The target is a hemerythrin-like domain-containing protein from Micromonosporaceae.

Target sequence: MAATPQYGVDYLDNIQQLERYAASDTREWRFSSGEEVWRSRLRQSVYALRDAFYAHVATTEGPTGLYRELCEAAPRLERRVGKLRRDSARLASAINLLLIRSEHARPEWVRRWSAELVAEMSRHREMGTELLYQAYVQDLGGET

Starting minibinder sequence: MRSEKIRKAAKKLIKLIKEELDDPEERDYAVQFLEDIIDDDDDDDDDDNGGWLVWFFRMVFGDD

Here is the predicted structure of the unmutated complex.
């Protein structure tokens, strides 16, 4: 099958941008206003990620969204959908906490927590991709 | 098992957050984060939630 459903494409660029700022060596930013510029740009990328992720959640969890459609067609997917919904709520809280804490926290902490958020959001996308595989290759595409 | 230890730790953190954080918005997000861990009864999540709790505890209370 040449066309595979994709999960979380809407916020993938935002994850990658945050990852780049989190990987930056803050010792190169130590003079003048370098740390302030780094912090501002990192926080801008987290705001953009939040907006994109909230739009993604609205699309997948809404009343006409992906999860409702999948669970109506294949009720056995309800546990996987439930796990994704809980994970989305946890990620949304983590993004907001990062925004609050990144204003004043030391750069090394901000970098580390940003990197962890990127990893968790990437893991969330993997879980969503597996849901789609289960739905369209194994459950919905194979039913007779 | 580990699920019970994780939930107990998260409940202690909620109590400390309510005592230590003055910013209502920060308190709300922090409490929601921890409540989601408490309410998660899926054993497959235990390792991830344990790591999140350790990280959060060190961040908020910064033991020397």
């Amino acid at each position: 099958m040449a066309a595979t459903p994709q999960y979380g494409v809407d916020y993938l660029d935002n994850i990658q941008q945050l990852e780049r700022y989190a990987a930056s060596d803050t010792r190169e930013w130590r003079f003048s206003s370098g740390e302030e510029v780094w912090r501002s740009r990192l926080r801008q990328s987290v705001y953009a990620l939040r907006d994109a992720f909230y739009a993604h959640v609205a699309t997948t969890e809404g009343p006409t969204g992906l999860y409702r459609e999948l669970c109506e067609a294949a009720p056995r997917l309800e546990r996987r959908v439930g796990k994704l919904r809980r994970d989305s709520a946890r990620l949304a809280s983590a993004i907001n906490l990062l925004l609050i804490r990144s204003e004043h926290a030391r750069p090394e902490w901000v970098r580390r927590w940003s990197a962890e958020l990127v990893a968790e959001m990437s893991r969330h996308r993997e879980m969503g991709t597996e849901l789609l595989y289960q739905a369209y290759v194994q459950d919905l595409g194979g039913e007779t | 098992m580990r699920s019970e230890k994780i939930r107990k730790a998260a409940k202690k953190l909620i109590k400390l957050i309510k005592e230590e954080l003055d910013d209502p918005e920060e308190r709300d997000y922090a409490v929601q984060f921890l409540e989601d861990i408490i309410d998660d009864d899926d054993d497959d999540d235990d390792d991830d939630n344990g790591g999140w709790l350790v990280w959060f505890f060190r961040m908020v209370f910064g033991d020397d």

All structures and outcomes described here come from computational prediction rather than measurement, so real binding may differ.

## Mutant 1: E26M and D48G

The binder substitutions E26M and D48G are predicted to be harmless but bring no gain, so the starting design remains the baseline. In helix 2, methionine keeps the packing of E26 against target I100 and trades a salt bridge with target R101 for packing against it. In helix 3, glycine gives up a marginal contact with target R123, while binder N49 loses its hydrogen bond to target R90.

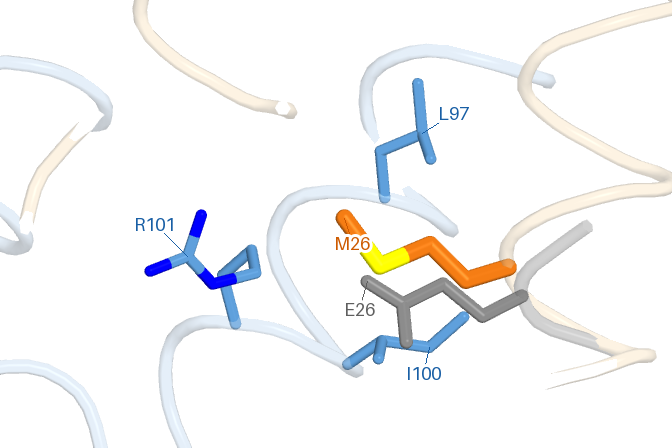
E26M beside target L97, I100 and R101, with the old side chain gray, the new one orange and target residues blue. These views use one predicted model apiece and draw its polar contacts as dashes; only those that persist from model to model count as bonds in the text.

## Mutant 2: F33L and D48E

Combining F33L with D48E makes neither a better nor a poorer predicted binder, and the baseline stands. F33, in helix 2, lies against target R90, S93 and L97, whereas the smaller leucine meets S93 and A94. E48 reaches target R123 to form a salt bridge, and binder W55 picks up the contact with target L97. These gains may offset the loss of the ring.

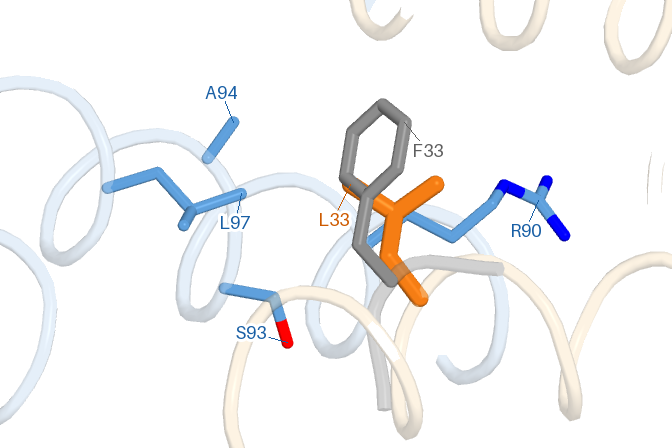
F33L with target R90, S93, A94 and L97.

## Mutant 3: D36T

The D36T mutant is a far better predicted binder and becomes the baseline. Aspartate at this helix 2 position only grazes target A89, R90 and S93. Threonine settles against A89 and R90 and forms a hydrogen bond to R90. Its advantage probably lies in pairing a methyl group, suited to alanine and the aliphatic stem of arginine, with a hydroxyl that can serve as a polar partner.

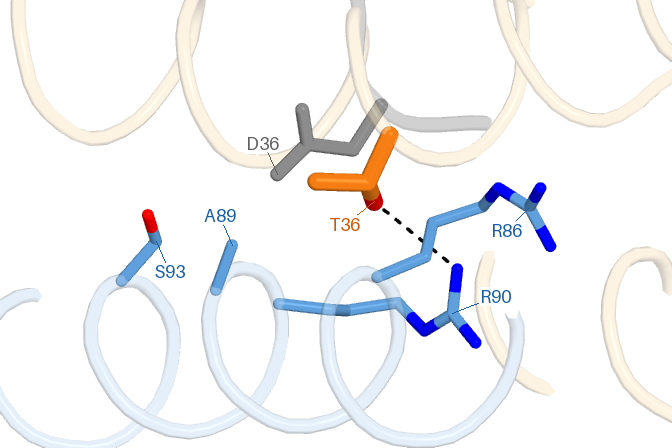
D36T among target R86, A89, R90 and S93.

## Mutant 4: D22E and M59E

Together, D22E and M59E are predicted to be very harmful, and neither is kept. Loop position 22 makes no lasting target contact in either form. M59, in helix 3, nestles among target L97, L98, R101 and W113. Glutamate leaves the leucines and W113 for target W109 and salt bridges with R101 and R106, and binder T36 loses its hydrogen bond to target R90. The new ion pairs apparently cannot repay the lost nonpolar packing.

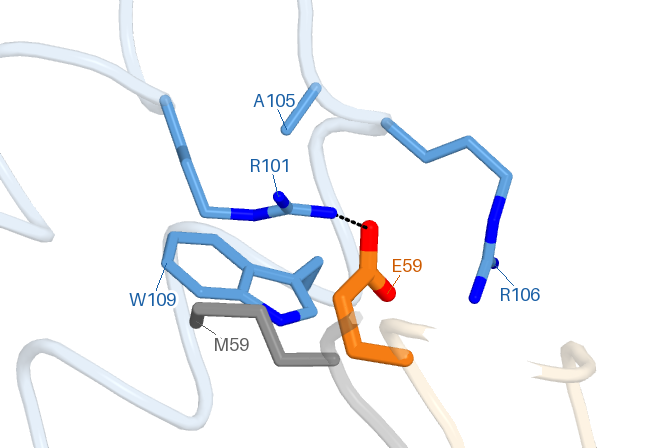
M59E near target R101, A105, R106 and W109, with the old binder superimposed on the new pose.

## Mutant 5: M59E and D64S

With M59E and D64S, the design is a much poorer predicted binder, leaving the baseline unchanged. E59 again abandons the methionine's site, resting on target W109 and pairing with R106. At the binder's C terminus, serine drops the faint contact of D64 with target R106. Distant interactions also disappear, including the salt bridge from binder D45 to target K83, which suggests that the disturbance spreads along the interface.

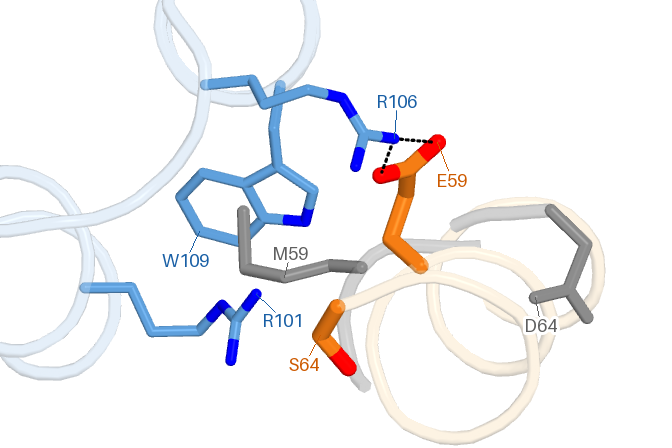
M59E and D64S near target R101, R106 and W109, with the old binder overlaid on the new pose.

## Mutant 6: Q32D and V60I

The pair Q32D and V60I is predicted to be helpful, and both join D36T in the baseline. Position 32, in helix 2, only brushes target S93 before and after. Position 60, in helix 3, keeps its backbone hydrogen bond to target R101. These unchanged contacts do not explain the improvement, and neither substitution can be credited alone.

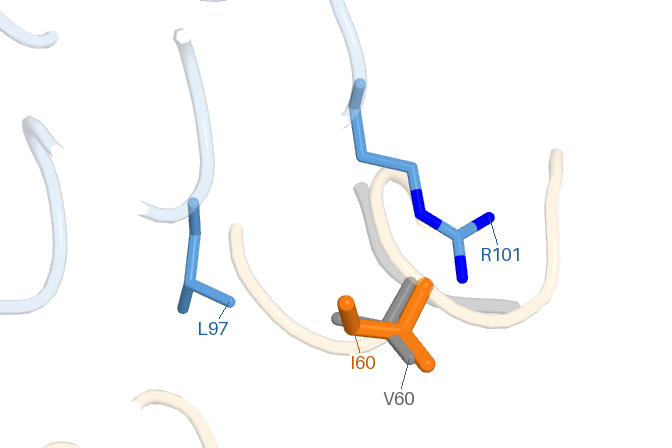
V60I beside target L97 and R101.

## Mutant 7: F33L and M59E

Introducing F33L with M59E yields a far poorer predicted binder, which is set aside. In the baseline, F33 covers target R90, S93, A94 and L97, while M59 meets target L97, L98, R101 and W113. The mutant cannot be placed reliably on the target, so its contacts are unknown. Since F33L was tolerated in an earlier pairing, suspicion falls mainly on the glutamate.

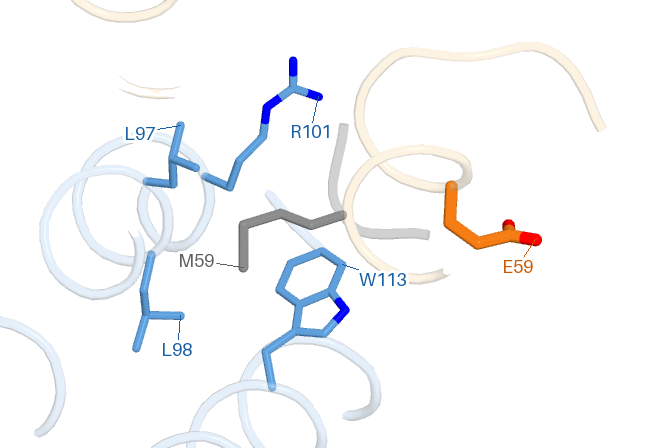
M59E with target L97, L98, R101 and W113, the mutant superimposed on the earlier design's pose.

## Mutant 8: I17V and D46F

The mutant carrying I17V and D46F is a better predicted binder, and both substitutions enter the baseline. Neither position 17 in helix 1 nor position 46 in helix 3 touches the target consistently, before or after. Elsewhere, binder W55 gains a hydrogen bond to the backbone of target W113, and binder I60 now leans on target R101. An indirect adjustment of the binder's helices is plausible, but the two substitutions' contributions cannot be separated.

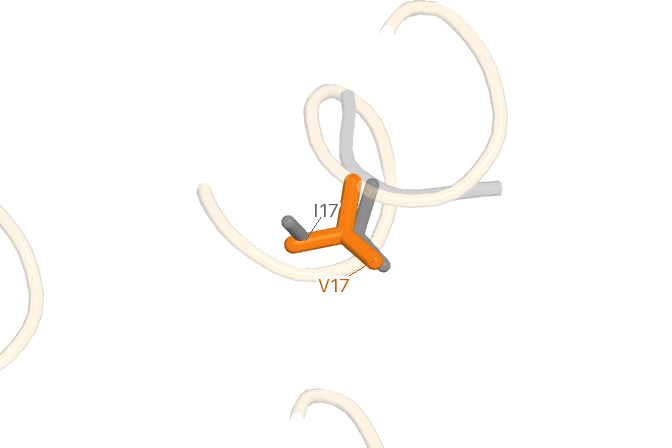
I17V, with no target residue near enough to be drawn.

## Mutant 9: Y29A and D41P

Y29A combined with D41P is predicted to be harmful and is not carried forward. The tyrosine in helix 2 spreads over target N96, L97 and I100, which alanine scarcely reaches. In the loop, proline adds a contact with target R86 that D41 lacked. Binder D40 and D42 gain salt bridges, while T36 and I60 lose hydrogen bonds. Removal of the broad aromatic surface seems the likelier cause, although this pair alone cannot establish it.

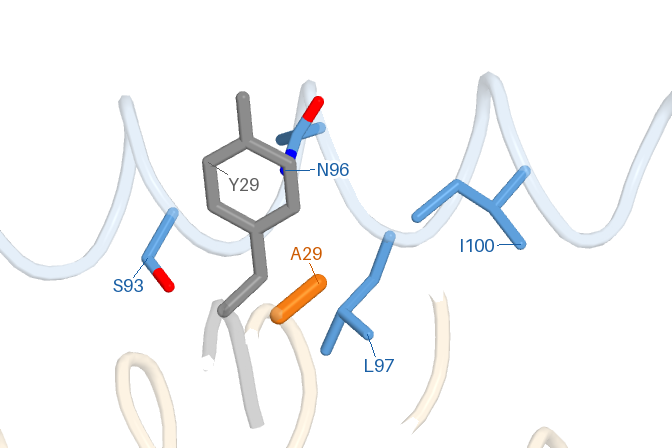
Y29A facing target S93, N96, L97 and I100.

## Mutant 10: M59E and D63L

Pairing M59E with D63L gives a much poorer predicted binder, so the baseline holds. E59 forms a salt bridge with target R101 and touches W109, but lets go of L97, L98 and W113. In the binder's tail, leucine loses the slight contact of D63 with target W109. A nonpolar side chain placed there evidently does not replace the one removed from position 59.

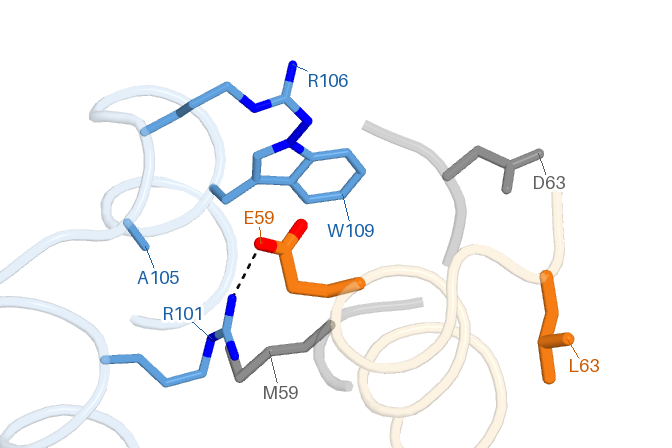
M59E and D63L near target R101, A105, R106 and W109, with the old binder aligned to the new pose.

## Mutant 11: I60K and D64E

The substitutions I60K and D64E are predicted to be strongly harmful and are discarded. Where I60 offered target R101 packing and a backbone hydrogen bond, lysine brings a positive charge close to the arginine. E64 loses the contact of D64 with target W109, and binder E26 no longer pairs with R101. Charge repulsion is a reasonable explanation, though it is not isolated here, and new salt bridges from binder R58 and D63 do not rescue the design.

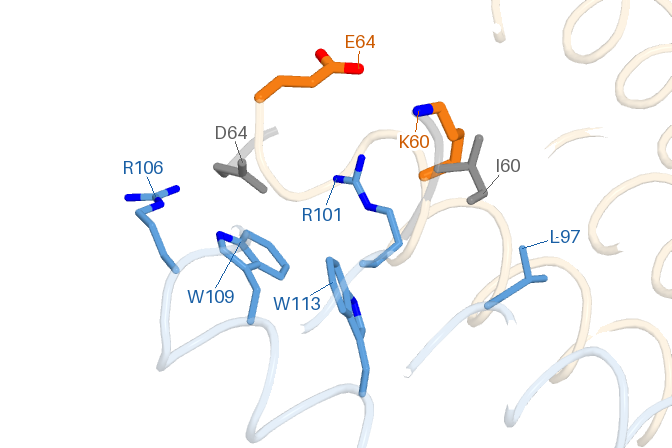
I60K and D64E with target L97, R101, R106, W109 and W113.

## Mutant 12: T36E

On its own, T36E makes a far poorer predicted binder, and threonine stays. Glutamate still lies against target A89 and R90 but lacks the hydrogen bond to R90, which now bonds to binder N49. Binder W55 also loses its bond to the backbone of target W113. Both acidic residues tried at position 36 fare much worse than threonine, suggesting that this site prefers a compact, neutral group despite the neighboring arginine.

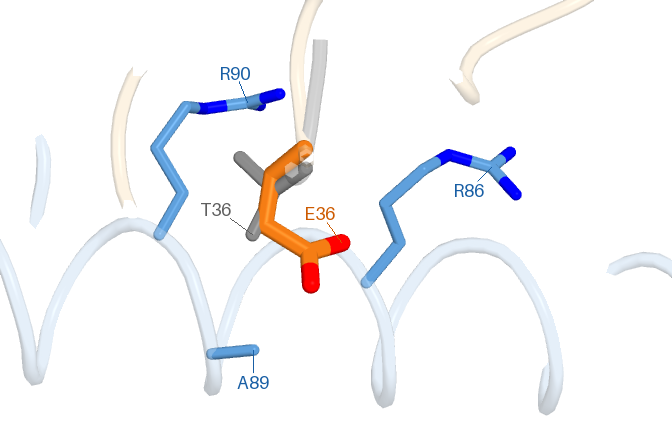
T36E beside target R86, A89 and R90.

## Mutant 13: E25A and D41P

E25A and D41P are together predicted to be harmless, with no advantage to change the baseline. Position 25, in helix 2, only skims target I100 as either glutamate or alanine. P41 again adds a contact with target R86. Tolerance of the proline here strengthens the inference that losing Y29 caused the decline in mutant 9.

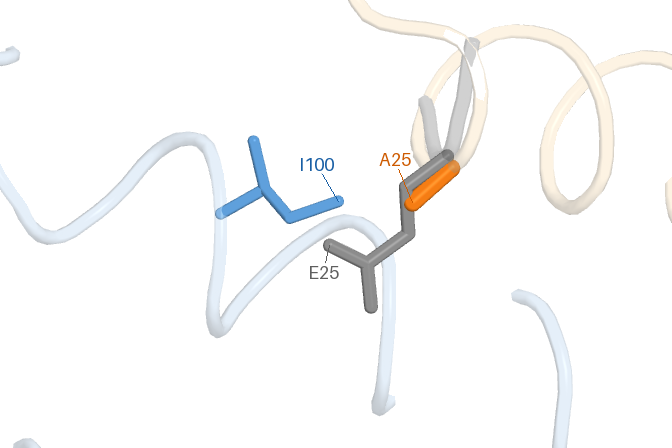
E25A next to target I100.

## Mutant 14: M59E and D64S

Applied to the present baseline, M59E and D64S are again predicted to be very harmful and are not retained. E59 exchanges the methionine's contacts for target R106 and W109, while S64 loses the hold of D64 on W109. The binder shifts on the target, breaking the links from its T36 to target R90 and its D40 to target R86. M59E never appears alone, but a large decline with every partner strongly implicates it.

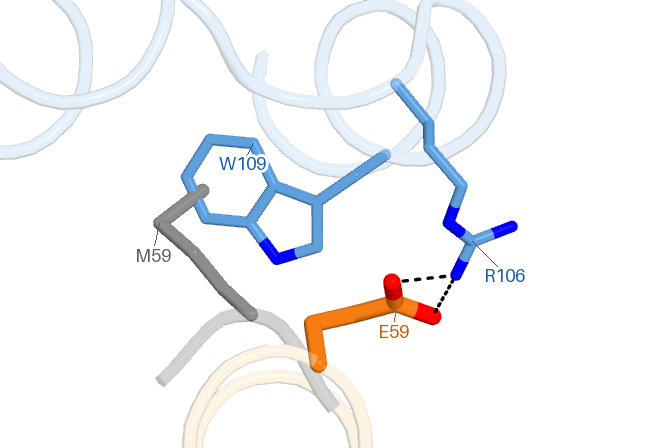
M59E near target R106 and W109, with the old binder placed on the new pose.

## Mutant 15: W52Q

The single substitution W52Q produces a poorer predicted binder, so the baseline keeps tryptophan. From helix 3, its ring spans target R90, L91, A94 and E120. Glutamine still touches R90 and forms a hydrogen bond to E120, but no longer covers L91 or A94. Neighboring binder W55 gains packing against target L117 and E120 while losing its hydrogen bond. The site appears to value broad nonpolar coverage above an added polar bond.

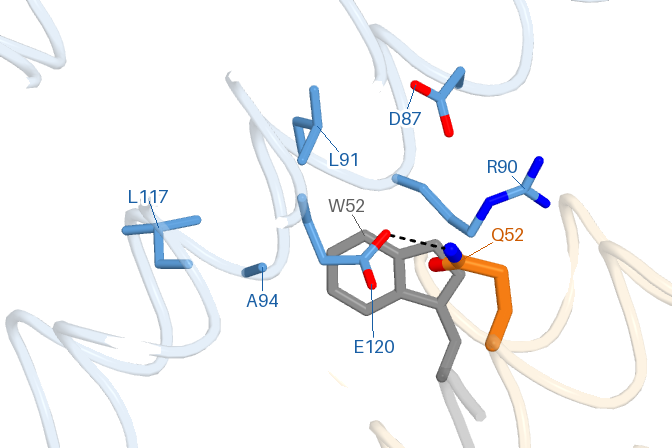
W52Q among target D87, R90, L91, A94, L117 and E120.

## Mutant 16: E25A and N49P

When E25A is joined by N49P, the change is predicted to be harmful and is dropped. Position 25 keeps its glancing contact with target I100. Proline removes the light touch of N49 on target R90, and binder F46 gains a contact with target M127. Because E25A was tolerated earlier, proline is the more probable cause: it has no backbone amide hydrogen and may distort helix 3.

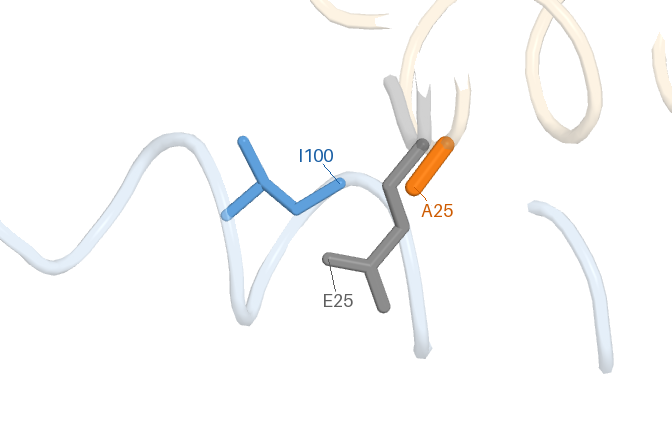
E25A shown with target I100.

## Mutant 17: D44N

D44N is predicted to be harmless, and with no improvement the baseline remains. D44, in helix 3, forms a salt bridge with target R79, whereas asparagine makes no persistent target contact. This ion pair seems dispensable, perhaps because binder D42 also engages R79.

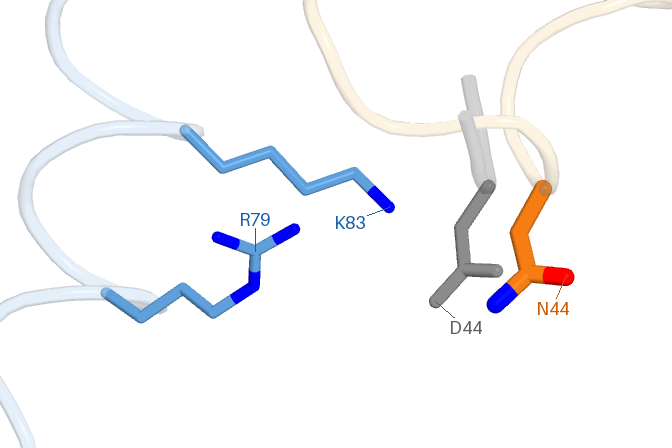
D44N near target R79 and K83.

## What the predictions favor

The best design overall is mutant 8, which carries I17V, Q32D, D36T, D46F and V60I. It is a far better predicted binder than the starting design, and its interface is modelled with confidence.

Final sequence: MRSEKIRKAAKKLIKLVKEELDDPEERDYAVDFLETIIDDDDDDDFDDNGGWLVWFFRMIFGDD

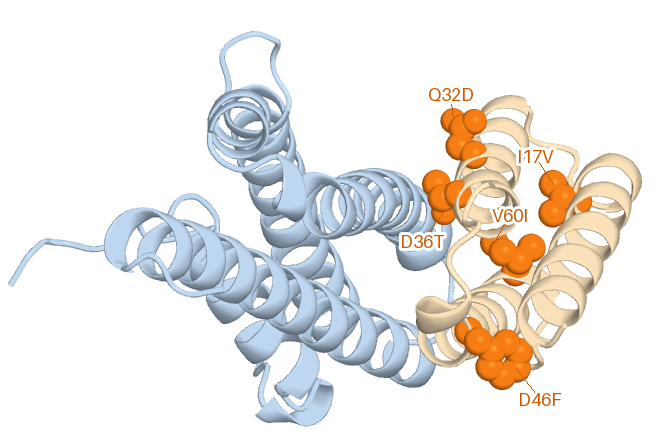
The final complex, with the target pale blue, the binder pale orange and side chains that differ from the start as orange spheres.

The predictions favor a binder that lays large, mostly nonpolar side chains from helices 2 and 3 across the target's helical surface. Methionine suits position 59, against target L97, L98, R101 and W113. Tryptophan suits position 52, over target L91 and A94, and tyrosine appears to suit position 29, over target N96, L97 and I100. Binder F33, W55 and F56 complete this surface, although leucine was tolerated at 33 in one pairing and the other two were not varied.

Near the target's arginines, fit seems to matter as well as charge. The clearest gain comes from threonine at binder position 36, which combines packing with a hydrogen bond to target R90, and an uncharged, branched residue appears to suit position 60 beside target R101. Acidic binder residues D40, D42, D44 and D45 complement target R79, K83 and R86, though the charge at 44 can be spared.

The predictions disfavor acidic residues at binder position 36 and glutamine at 52. On the evidence of paired substitutions, they also argue against glutamate at 59, lysine at 60, alanine at 29 and proline at 49. New salt bridges are not expected to make up for lost packing at the center of this interface.